# Editing a nanobody against archaeal elongation factor 1-beta

The target is archaeal elongation factor 1-beta: MGIAAVKIKIMPTSPEVDLERIEETAKELVESMGGKNCNFEEEPIAFGLKAIIAFFAWPEELELEDLEDSLNSIEDVSSIQVIDMRRALG

The starting nanobody, numbered sequentially along its chain: QVQLVESGGGLVQAGGSLRLSCAASGFTSKILVMAWYRQAPGKEREWVAAIPSVGGTPKYADSVKGRFTISRDNAKNTVYLQMNSLKPEDTAVYYCYVLSDRPYWGQGTQVTVSA

A model of the two together, with the target as the first chain:
């Protein structure tokens, strides 16, 4: 069974957004849809706005598209971008 | 007040079937995912199946794929798990899980599969 290491950039709608809430919801989405080991980093962009970078393990046989759409539906998220996806050695 | 009402657990012989239900009520925020987890004695809680509200494509753990079917009645906010071809290894407490403004867990329902 193959596992992918995935990175997704999550852009909040404004600098005033509660990043912790988005991270908590994103972690639950990833893990409840079959992913594992979801962690985050924050990347400053401009004018106090920060991107959230999610890192997680994802089973290769599961479609990622539904997760992307679900993440995009989180309140105060403006965009979702898969920025890296690598096969992990099993 | 949020409530998750589970039903359908019980004792069944190997090869048999059970259907679990979990009725979700009292939610004021959007439901994002409904899922089932299970926990066998001495083991960690294990993801079994999920159905997201967006897209609606069911997801399954490899151990149950082809035998279990998750489905959802959107009008009733109820999630089902049809469990066929049950094996003793499927014996566990099955937990309903709903993600909305935060995660919510059911109390669990025992499924016991005898040889």
């Amino acid at each position: 069974m193959g596992i992918a290491a995935v990175k997704i950039k999550i852009m909040p709608t404004s600098p005033e957004v509660d990043l912790e809430r988005i991270e908590e919801t994103a972690k639950e989405l990833v893990e409840s849809m079959g992913g594992k080991n979801c962690n985050f980093e924050e990347e400053p962009i401009a004018f106090g706005l920060k991107a959230i970078i999610a890192f997680f393990a994802w089973p290769e046989e599961l479609e990622l598209e539904d997760l992307e759409d679900s993440l995009n539906s989180i309140e105060d998220v403006s965009s979702i971008q898969v920025i890296d996806m690598r096969r992990a050695l099993g | 007040q949020v409530q998750l009402v589970e039903s359908g657990g019980g004792l069944v012989q190997a090869g048999g079937s059970l259907r679990l239900s979990c009725a979700a009520s009292g939610f004021t925020s959007k439901i994002l995912v409904m899922a089932w987890y299970r926990q066998a004695p001495g083991k960690e809680r294990e993801w079994v199946a999920a159905i997201p509200s967006v897209g609606g494509t069911p997801k399954y753990a490899d151990s149950v794929k082809g035998r279990f079917t998750i489905s959802r009645d959107n009008a009733k906010n109820t999630v089902y798990l049809q469990m066929n071809s049950l094996k003793p290894e499927d014996t566990a407490v099955y937990y309903c899980y709903v993600l909305s403004d935060r995660p919510y867990w059911g109390q669990g329902t025992q499924v016991t599969v005898s040889a």

Every structure and outcome here is a computer prediction, with nothing measured at the bench.

## Round 1

What does Lys30Arg + Arg102Asn + Pro103Lys do to the starting nanobody? The modelled interaction gets weaker. In CDR3, Lys103 forms a salt bridge with target Glu28, where proline had packed, while the other two positions contribute little before or after. Proline's rigidity may be worth more than the charge pair.

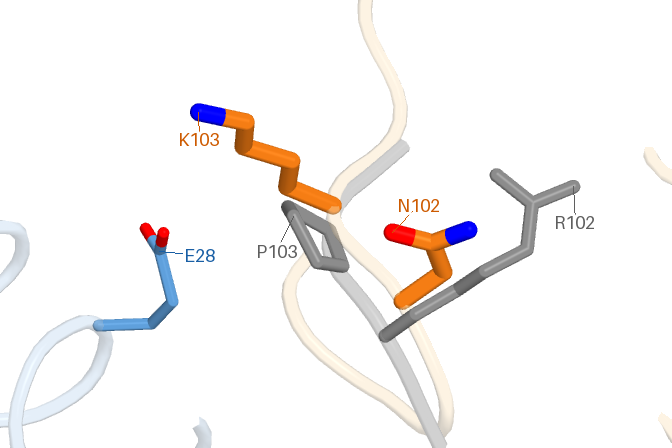
Pro103Lys and Arg102Asn near target Glu28, with old side chains gray, new ones orange and target residues blue. Here and below, any dashes link polar atoms that lie close in one sampled model; the text counts only contacts that most of the models share.

## Round 2

How does Lys30Arg + Thr57Val + Leu99Ile fare? The modelled interaction is much weaker, with no reliable pose. In CDR2, Thr57 hydrogen-bonded to target Asp66, and valine lacks its hydroxyl, though any of the edits could be responsible.

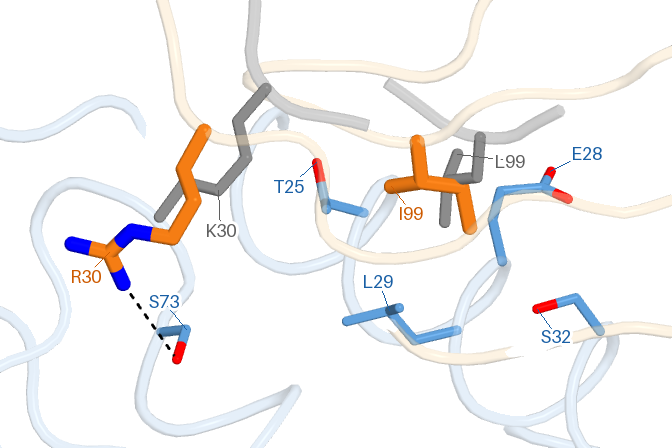
Leu99Ile and Lys30Arg with target Glu28, Leu29 and Ser73.

## Round 3

And Pro52Ser + Tyr97Ile + Leu99Ile? The modelled interaction gets stronger, making this the baseline. Ile97 packs against target Glu28, replacing tyrosine's hydrogen bond there and its contact with target Ser32. Ile99 keeps leucine's contacts with target Glu28 and Leu29, while Ser52 gives up proline's packing on target Met33 and Asp66.

Elsewhere, binder Thr57 loses its hydrogen bonds and Trp47 its contact with target Met33. CDR1 engages instead: its Ser29 hydrogen-bonds to target Glu75, and its Leu32 meets target Ser73 and Ile74. The nanobody seems to settle differently, with no single edit to credit.

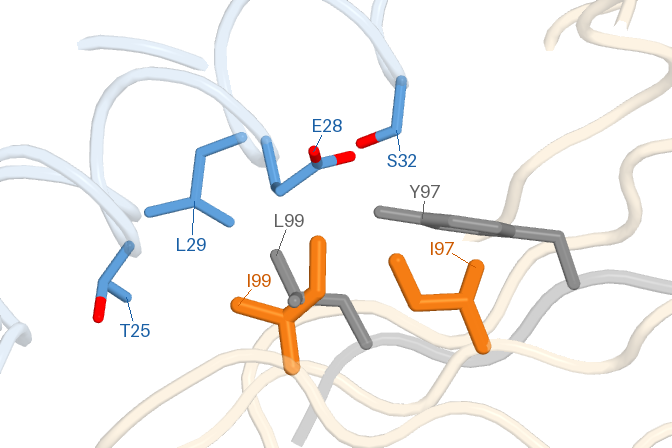
Leu99Ile and Tyr97Ile with target Thr25, Glu28, Leu29 and Ser32.

## Round 4

What follows from Ala35Asp + Gly55Arg + Ile97Tyr? A far weaker modelled interaction, with no dependable placement. Ala35 and Gly55 only grazed target Ser32 and Asp66, respectively, and may lack room for large, charged replacements. Restoring Tyr97 is not tested on its own.

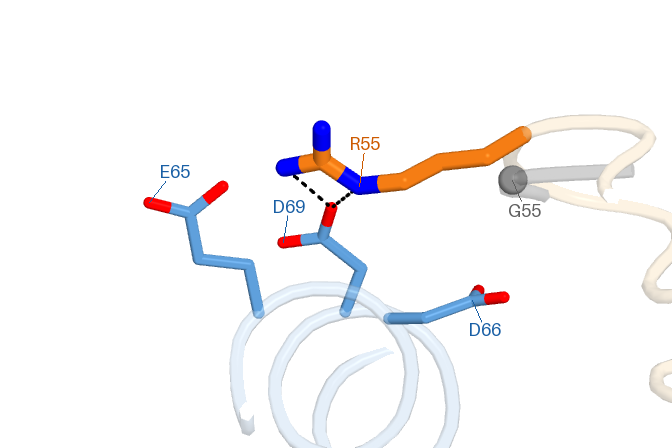
Gly55Arg near target Glu65, Asp66 and Asp69.

## Round 5

Suppose CDR3 takes Asp101Asn + Arg102Asn + Pro103Lys? The modelled interaction weakens sharply, and the pose becomes uncertain. Asp101 made backbone hydrogen bonds with target Arg21 and Thr25, Arg102 paired with target Glu24, and Pro103 lay against the same helix. Easing the repulsion between Asp101 and target Glu75 apparently cannot repay disturbing all three.

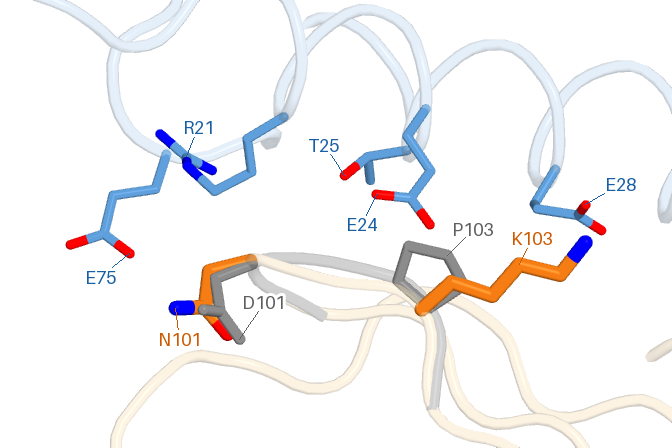
Pro103Lys and Asp101Asn, laid onto the baseline pose, near target Arg21, Glu28 and Glu75.

## Round 6

What about Val33Phe + Ile99Leu + Arg102Asn? The modelled interaction is far weaker, and no convincing complex forms. Binder Val33 sat against target Leu29 and Met33, where a phenyl ring may be too bulky. Asparagine also cannot keep Arg102's salt bridge.

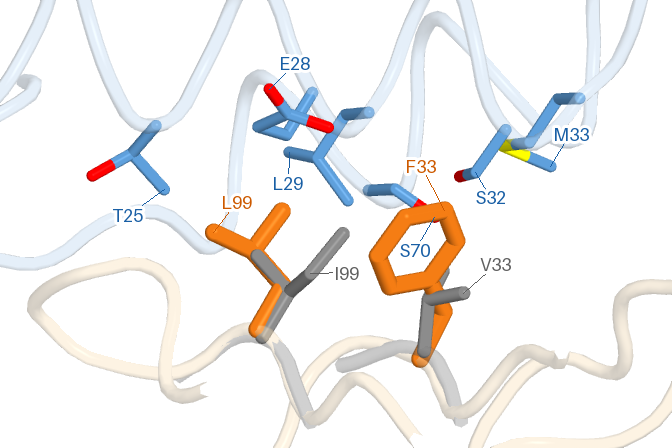
Val33Phe and Ile99Leu, laid onto the baseline pose, near target Glu28, Leu29 and Met33.

## Round 7

Where does Ala35Glu + Ile99Lys + Arg102Tyr lead? To a much weaker modelled interaction, without a trustworthy pose. Lys99 might pair with target Glu28, but it replaces a hydrophobic partner for target Leu29. Glu35 adds charge near target Ser32, and Tyr102 cannot form a salt bridge.

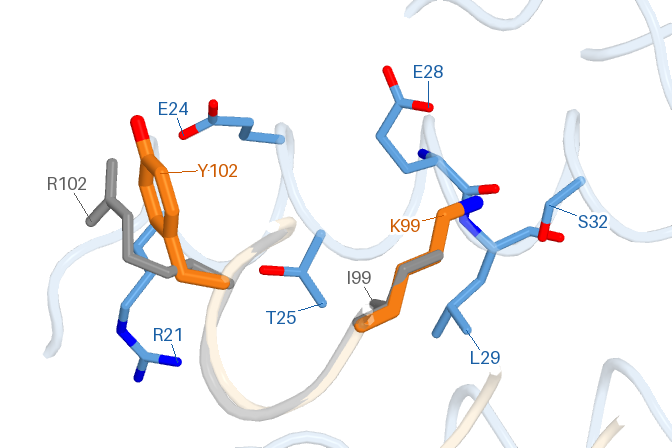
Ile99Lys and Arg102Tyr, laid onto the baseline pose, near target Arg21, Glu24, Glu28 and Leu29.

## Round 8

How about Val33Ala + Ser52Thr + Pro103Ile? The modelled interaction drops steeply, leaving the pose unresolved. Alanine offers less surface to target Leu29 and Met33, and isoleucine lacks the ring that rested on target Glu24, Thr25 and Glu28. Either could matter, as could branching at position 52.

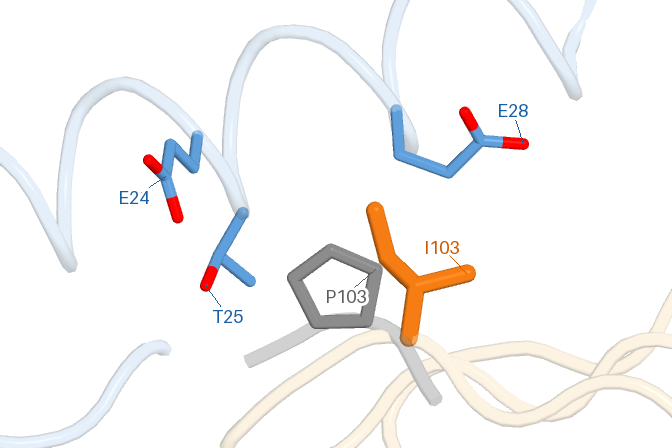
Pro103Ile beside target Glu24, Thr25 and Glu28.

## Round 9

What comes of Lys30Arg + Ser52Tyr + Gly55Asn? Again the modelled interaction is much weaker, with no firm placement. The original residues all touched the target only lightly, so lost contacts explain little. Added bulk in CDR2 might crowd the surface around target Met33 and Asp66.

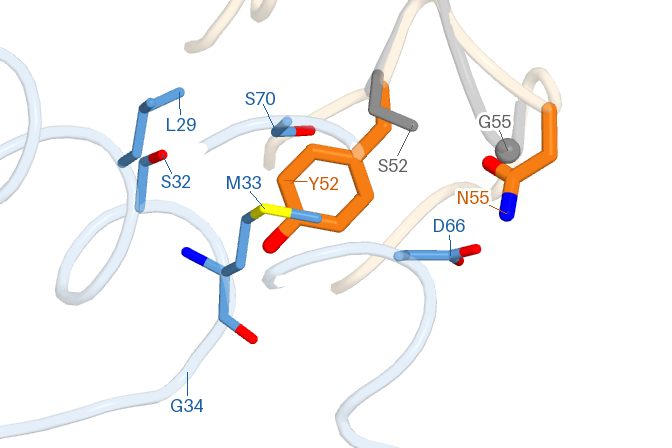
Ser52Tyr and Gly55Asn, laid onto the baseline pose, near target Met33, Asp66 and Ser70.

## Round 10

What happens with Ser29Glu + Ala50Gly + Thr57Ser? The modelled interaction becomes much stronger, and all three edits enter the baseline. Their own contacts do not explain it: binder Glu29 trades a hydrogen bond with target Glu75 for a like-charge approach, Gly50 loses packing on target Ser32, and Ser57 still only brushes target Asp66.

Nearby, however, binder Ala35 now packs against target Ser32, framework Tyr37 hydrogen-bonds to it, and Trp47 regains target Met33. Removing the methyl at position 50 may let the helix sit closer.

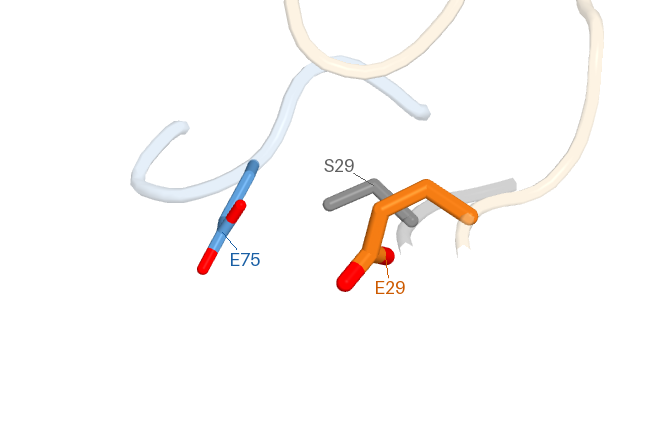
Ser29Glu beside target Glu75.

## Round 11

What is the effect of Glu29Ser + Gly56Lys + Pro103Arg? The modelled interaction is far weaker, and the pose is in doubt. Removing an acid and adding two bases looks suited to this acidic surface, but Pro103's packing and Gly56's backbone freedom may count for more.

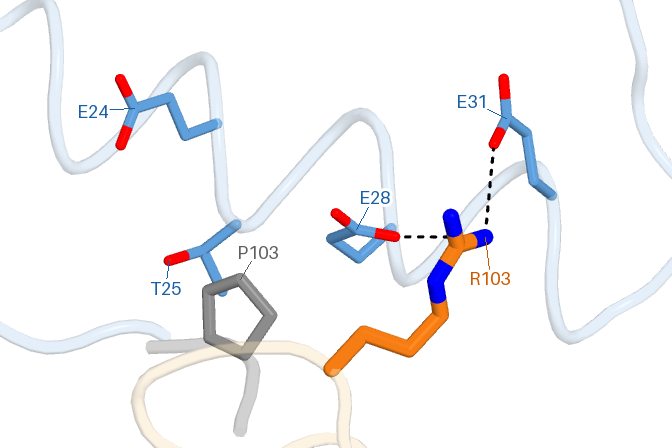
Pro103Arg near target Glu24, Thr25, Glu28 and Glu31.

## Round 12

And Glu29Ser + Val33Ile + Ile99Leu? The modelled interaction falls a long way, with no credible pose. Binder positions 33 and 99 both contact target Leu29, so even modest changes of shape may spoil the fit. Glu29Ser is shared with the previous round and could also contribute.

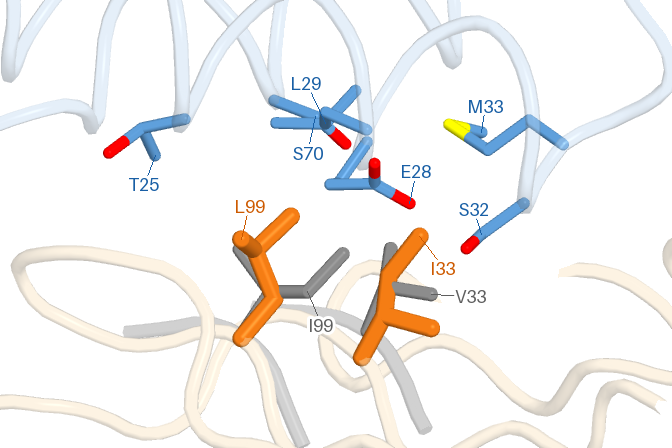
Ile99Leu and Val33Ile around target Glu28, Leu29 and Met33.

## Round 13

How does the nanobody respond to Ala35Val + Gly50Asp + Asp101Leu? Its modelled interaction weakens greatly, and it cannot be placed reliably. Positions 35 and 50 both grow beside target Ser32, plausibly crowding it. Leu101 might also disturb the loop's backbone bonds to target Arg21 and Thr25.

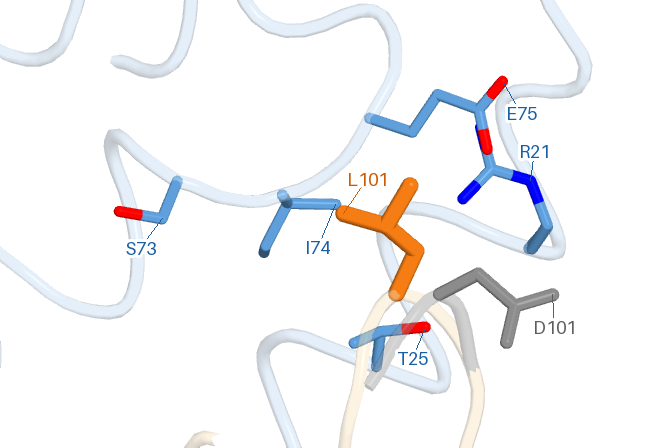
Asp101Leu, laid onto the baseline pose, near target Arg21, Thr25 and Glu75.

## Round 14

What does Gly50Ala + Val54Ile + Arg102Ser bring? A much weaker modelled interaction. Ala50 packs on target Ser32 again, while binder Ala35 and Tyr37 lose their packing there and Tyr37 its hydrogen bond to that residue's backbone. This echoes round 10, suggesting the methyl acts as a spacer. Yet Ile54 also loses its hold on target Asp66, and Ser102 only skims target Arg21, so the cause remains uncertain.

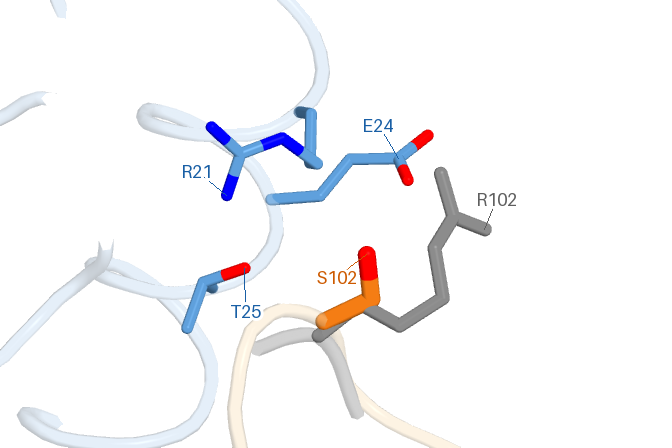
Arg102Ser near target Arg21, Glu24 and Thr25.

## Round 15

Suppose we make Ala35His + Gly50His + Pro103Tyr? The modelled interaction is much weaker, with no settled pose. Two rings replace tiny residues flanking target Ser32, and a third replaces the compact proline against the same helix. Crowding is a likely explanation.

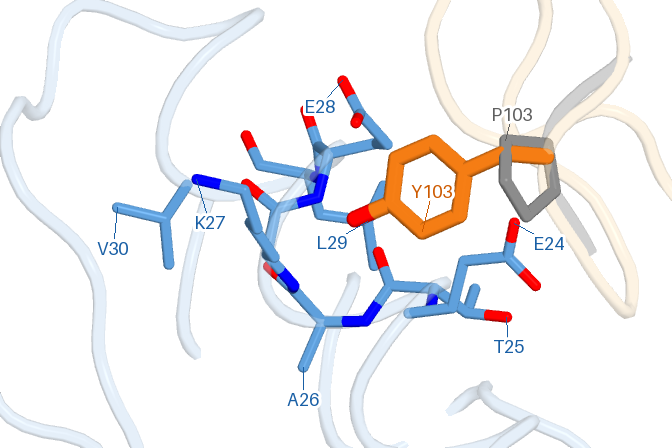
Pro103Tyr, laid onto the baseline pose, beside target Glu24, Thr25 and Glu28.

## Round 16

What about Ser52Lys + Lys59Val + Arg102Gly? The modelled interaction gets weaker. Lys52 gains salt bridges to target Asp66 and Asp69, and Val59 preserves packing on target Met33 and Leu62. But Gly102 lets go of target Arg21, and binder Pro103 loses target Thr25, so a looser CDR3 may outweigh the new charge pairs.

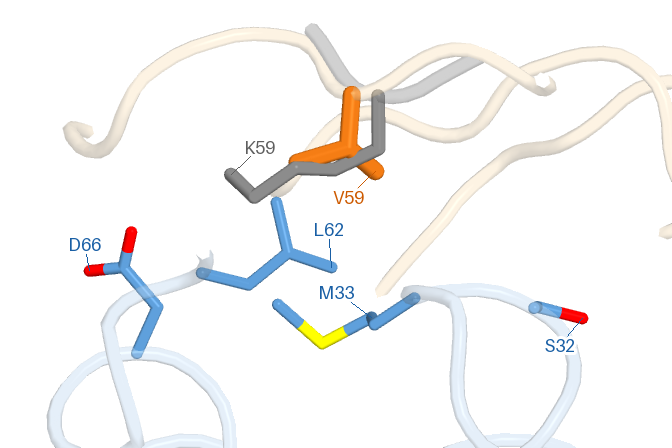
Lys59Val near target Met33, Leu62 and Asp66.

## Round 17

How does Leu32Met + Ser52Arg + Ile99Glu turn out? The modelled interaction declines sharply, leaving no dependable pose. Glu99 puts an acid where isoleucine packed on target Glu28 and Leu29, inviting repulsion. Methionine may also fit target Leu29 and Ser73 less well than binder Leu32 did.

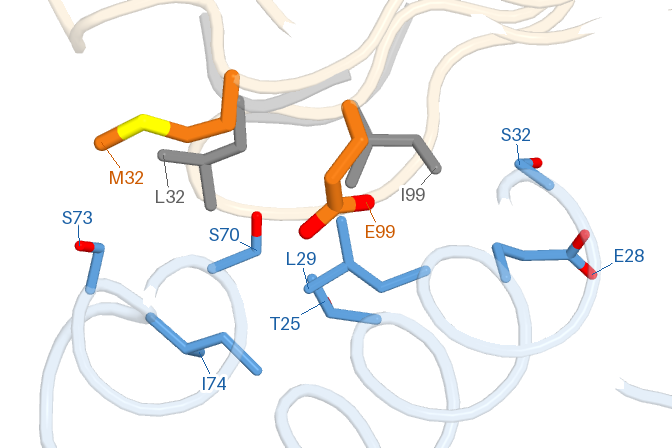
Leu32Met and Ile99Glu, laid onto the baseline pose, near target Glu28, Leu29 and Ser73.

## Round 18

And Leu32Ile + Ala35Gly + Ser52Arg? The modelled interaction is far weaker. Binder Ile32 extends its packing to target Ser70 and Ile74, and Arg52 packs on target Met33 and Asp66 while hydrogen-bonding to target Ser70. However, Gly35 makes no lasting contact, and binder Tyr37 stops packing on target Ser32. The fit around that serine may matter more than these additions.

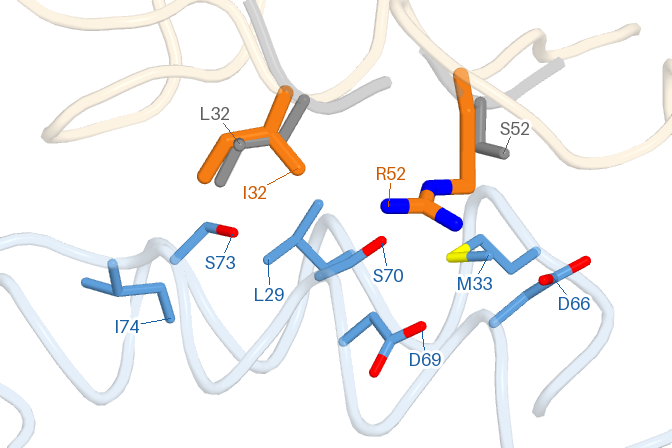
Leu32Ile and Ser52Arg with target Leu29, Met33, Asp66, Ser70 and Ile74.

## Round 19

What results from Leu32Asp + Ser52Asn + Asp101Gly? The modelled interaction is greatly weakened, with no reliable placement. Binder Asp32 brings charge to the hydrophobic contact with target Leu29, and Gly101 may loosen the backbone that bonded to target Arg21 and Thr25.

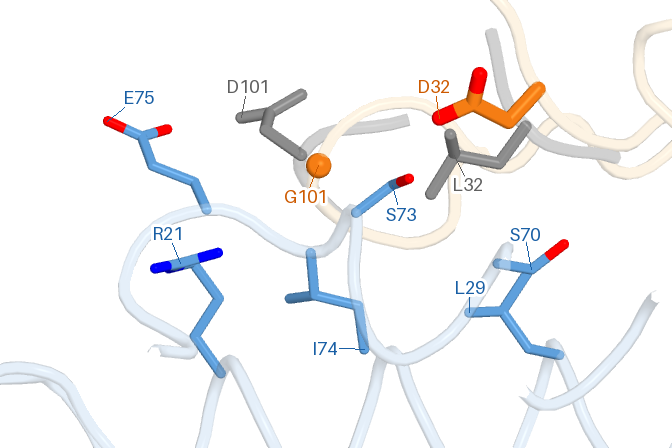
Leu32Asp and Asp101Gly, laid onto the baseline pose, near target Arg21, Leu29, Ser73 and Glu75.

## What this target wants

The best design is the round 10 baseline, carrying Ser29Glu + Ala50Gly + Pro52Ser + Thr57Ser + Tyr97Ile + Leu99Ile. Its interface is confidently predicted, and its modelled interaction is much stronger than the starting nanobody's.

Its sequence is: QVQLVESGGGLVQAGGSLRLSCAASGFTEKILVMAWYRQAPGKEREWVAGISSVGGSPKYADSVKGRFTISRDNAKNTVYLQMNSLKPEDTAVYYCIVISDRPYWGQGTQVTVSA

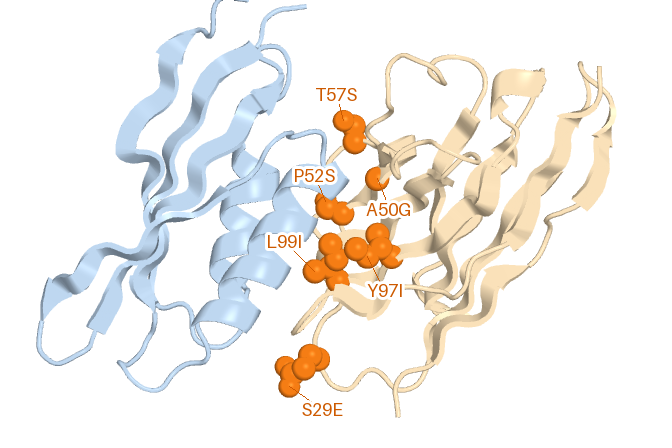
The whole final complex, with the target pale blue, the binder pale orange and side chains that differ from the start as orange spheres.

Because edits always came in threes, preferences at single positions are inferences. The predictions favor compact aliphatic side chains over target Glu28, Leu29 and Met33, supplied by binder Leu32, Val33, Ile97 and Ile99. Around target Ser32, they favor small residues, Ala35 and Gly50, alongside hydrogen bonds and packing from framework Tyr37 and Trp47.

In CDR3, they favor keeping Asp101, Arg102 and Pro103 against the target helix from Arg21 to Glu28. On the other flank, binder Val54 rests on target Asp66 and Lys59 on target Met33 and Leu62, with a small serine at position 52.

The predictions argue against bulk at binder positions 35 and 50, charge at 32 or 99, and replacing Pro103. Although the target is acidic, they favor preserving close packing over trading it for salt bridges.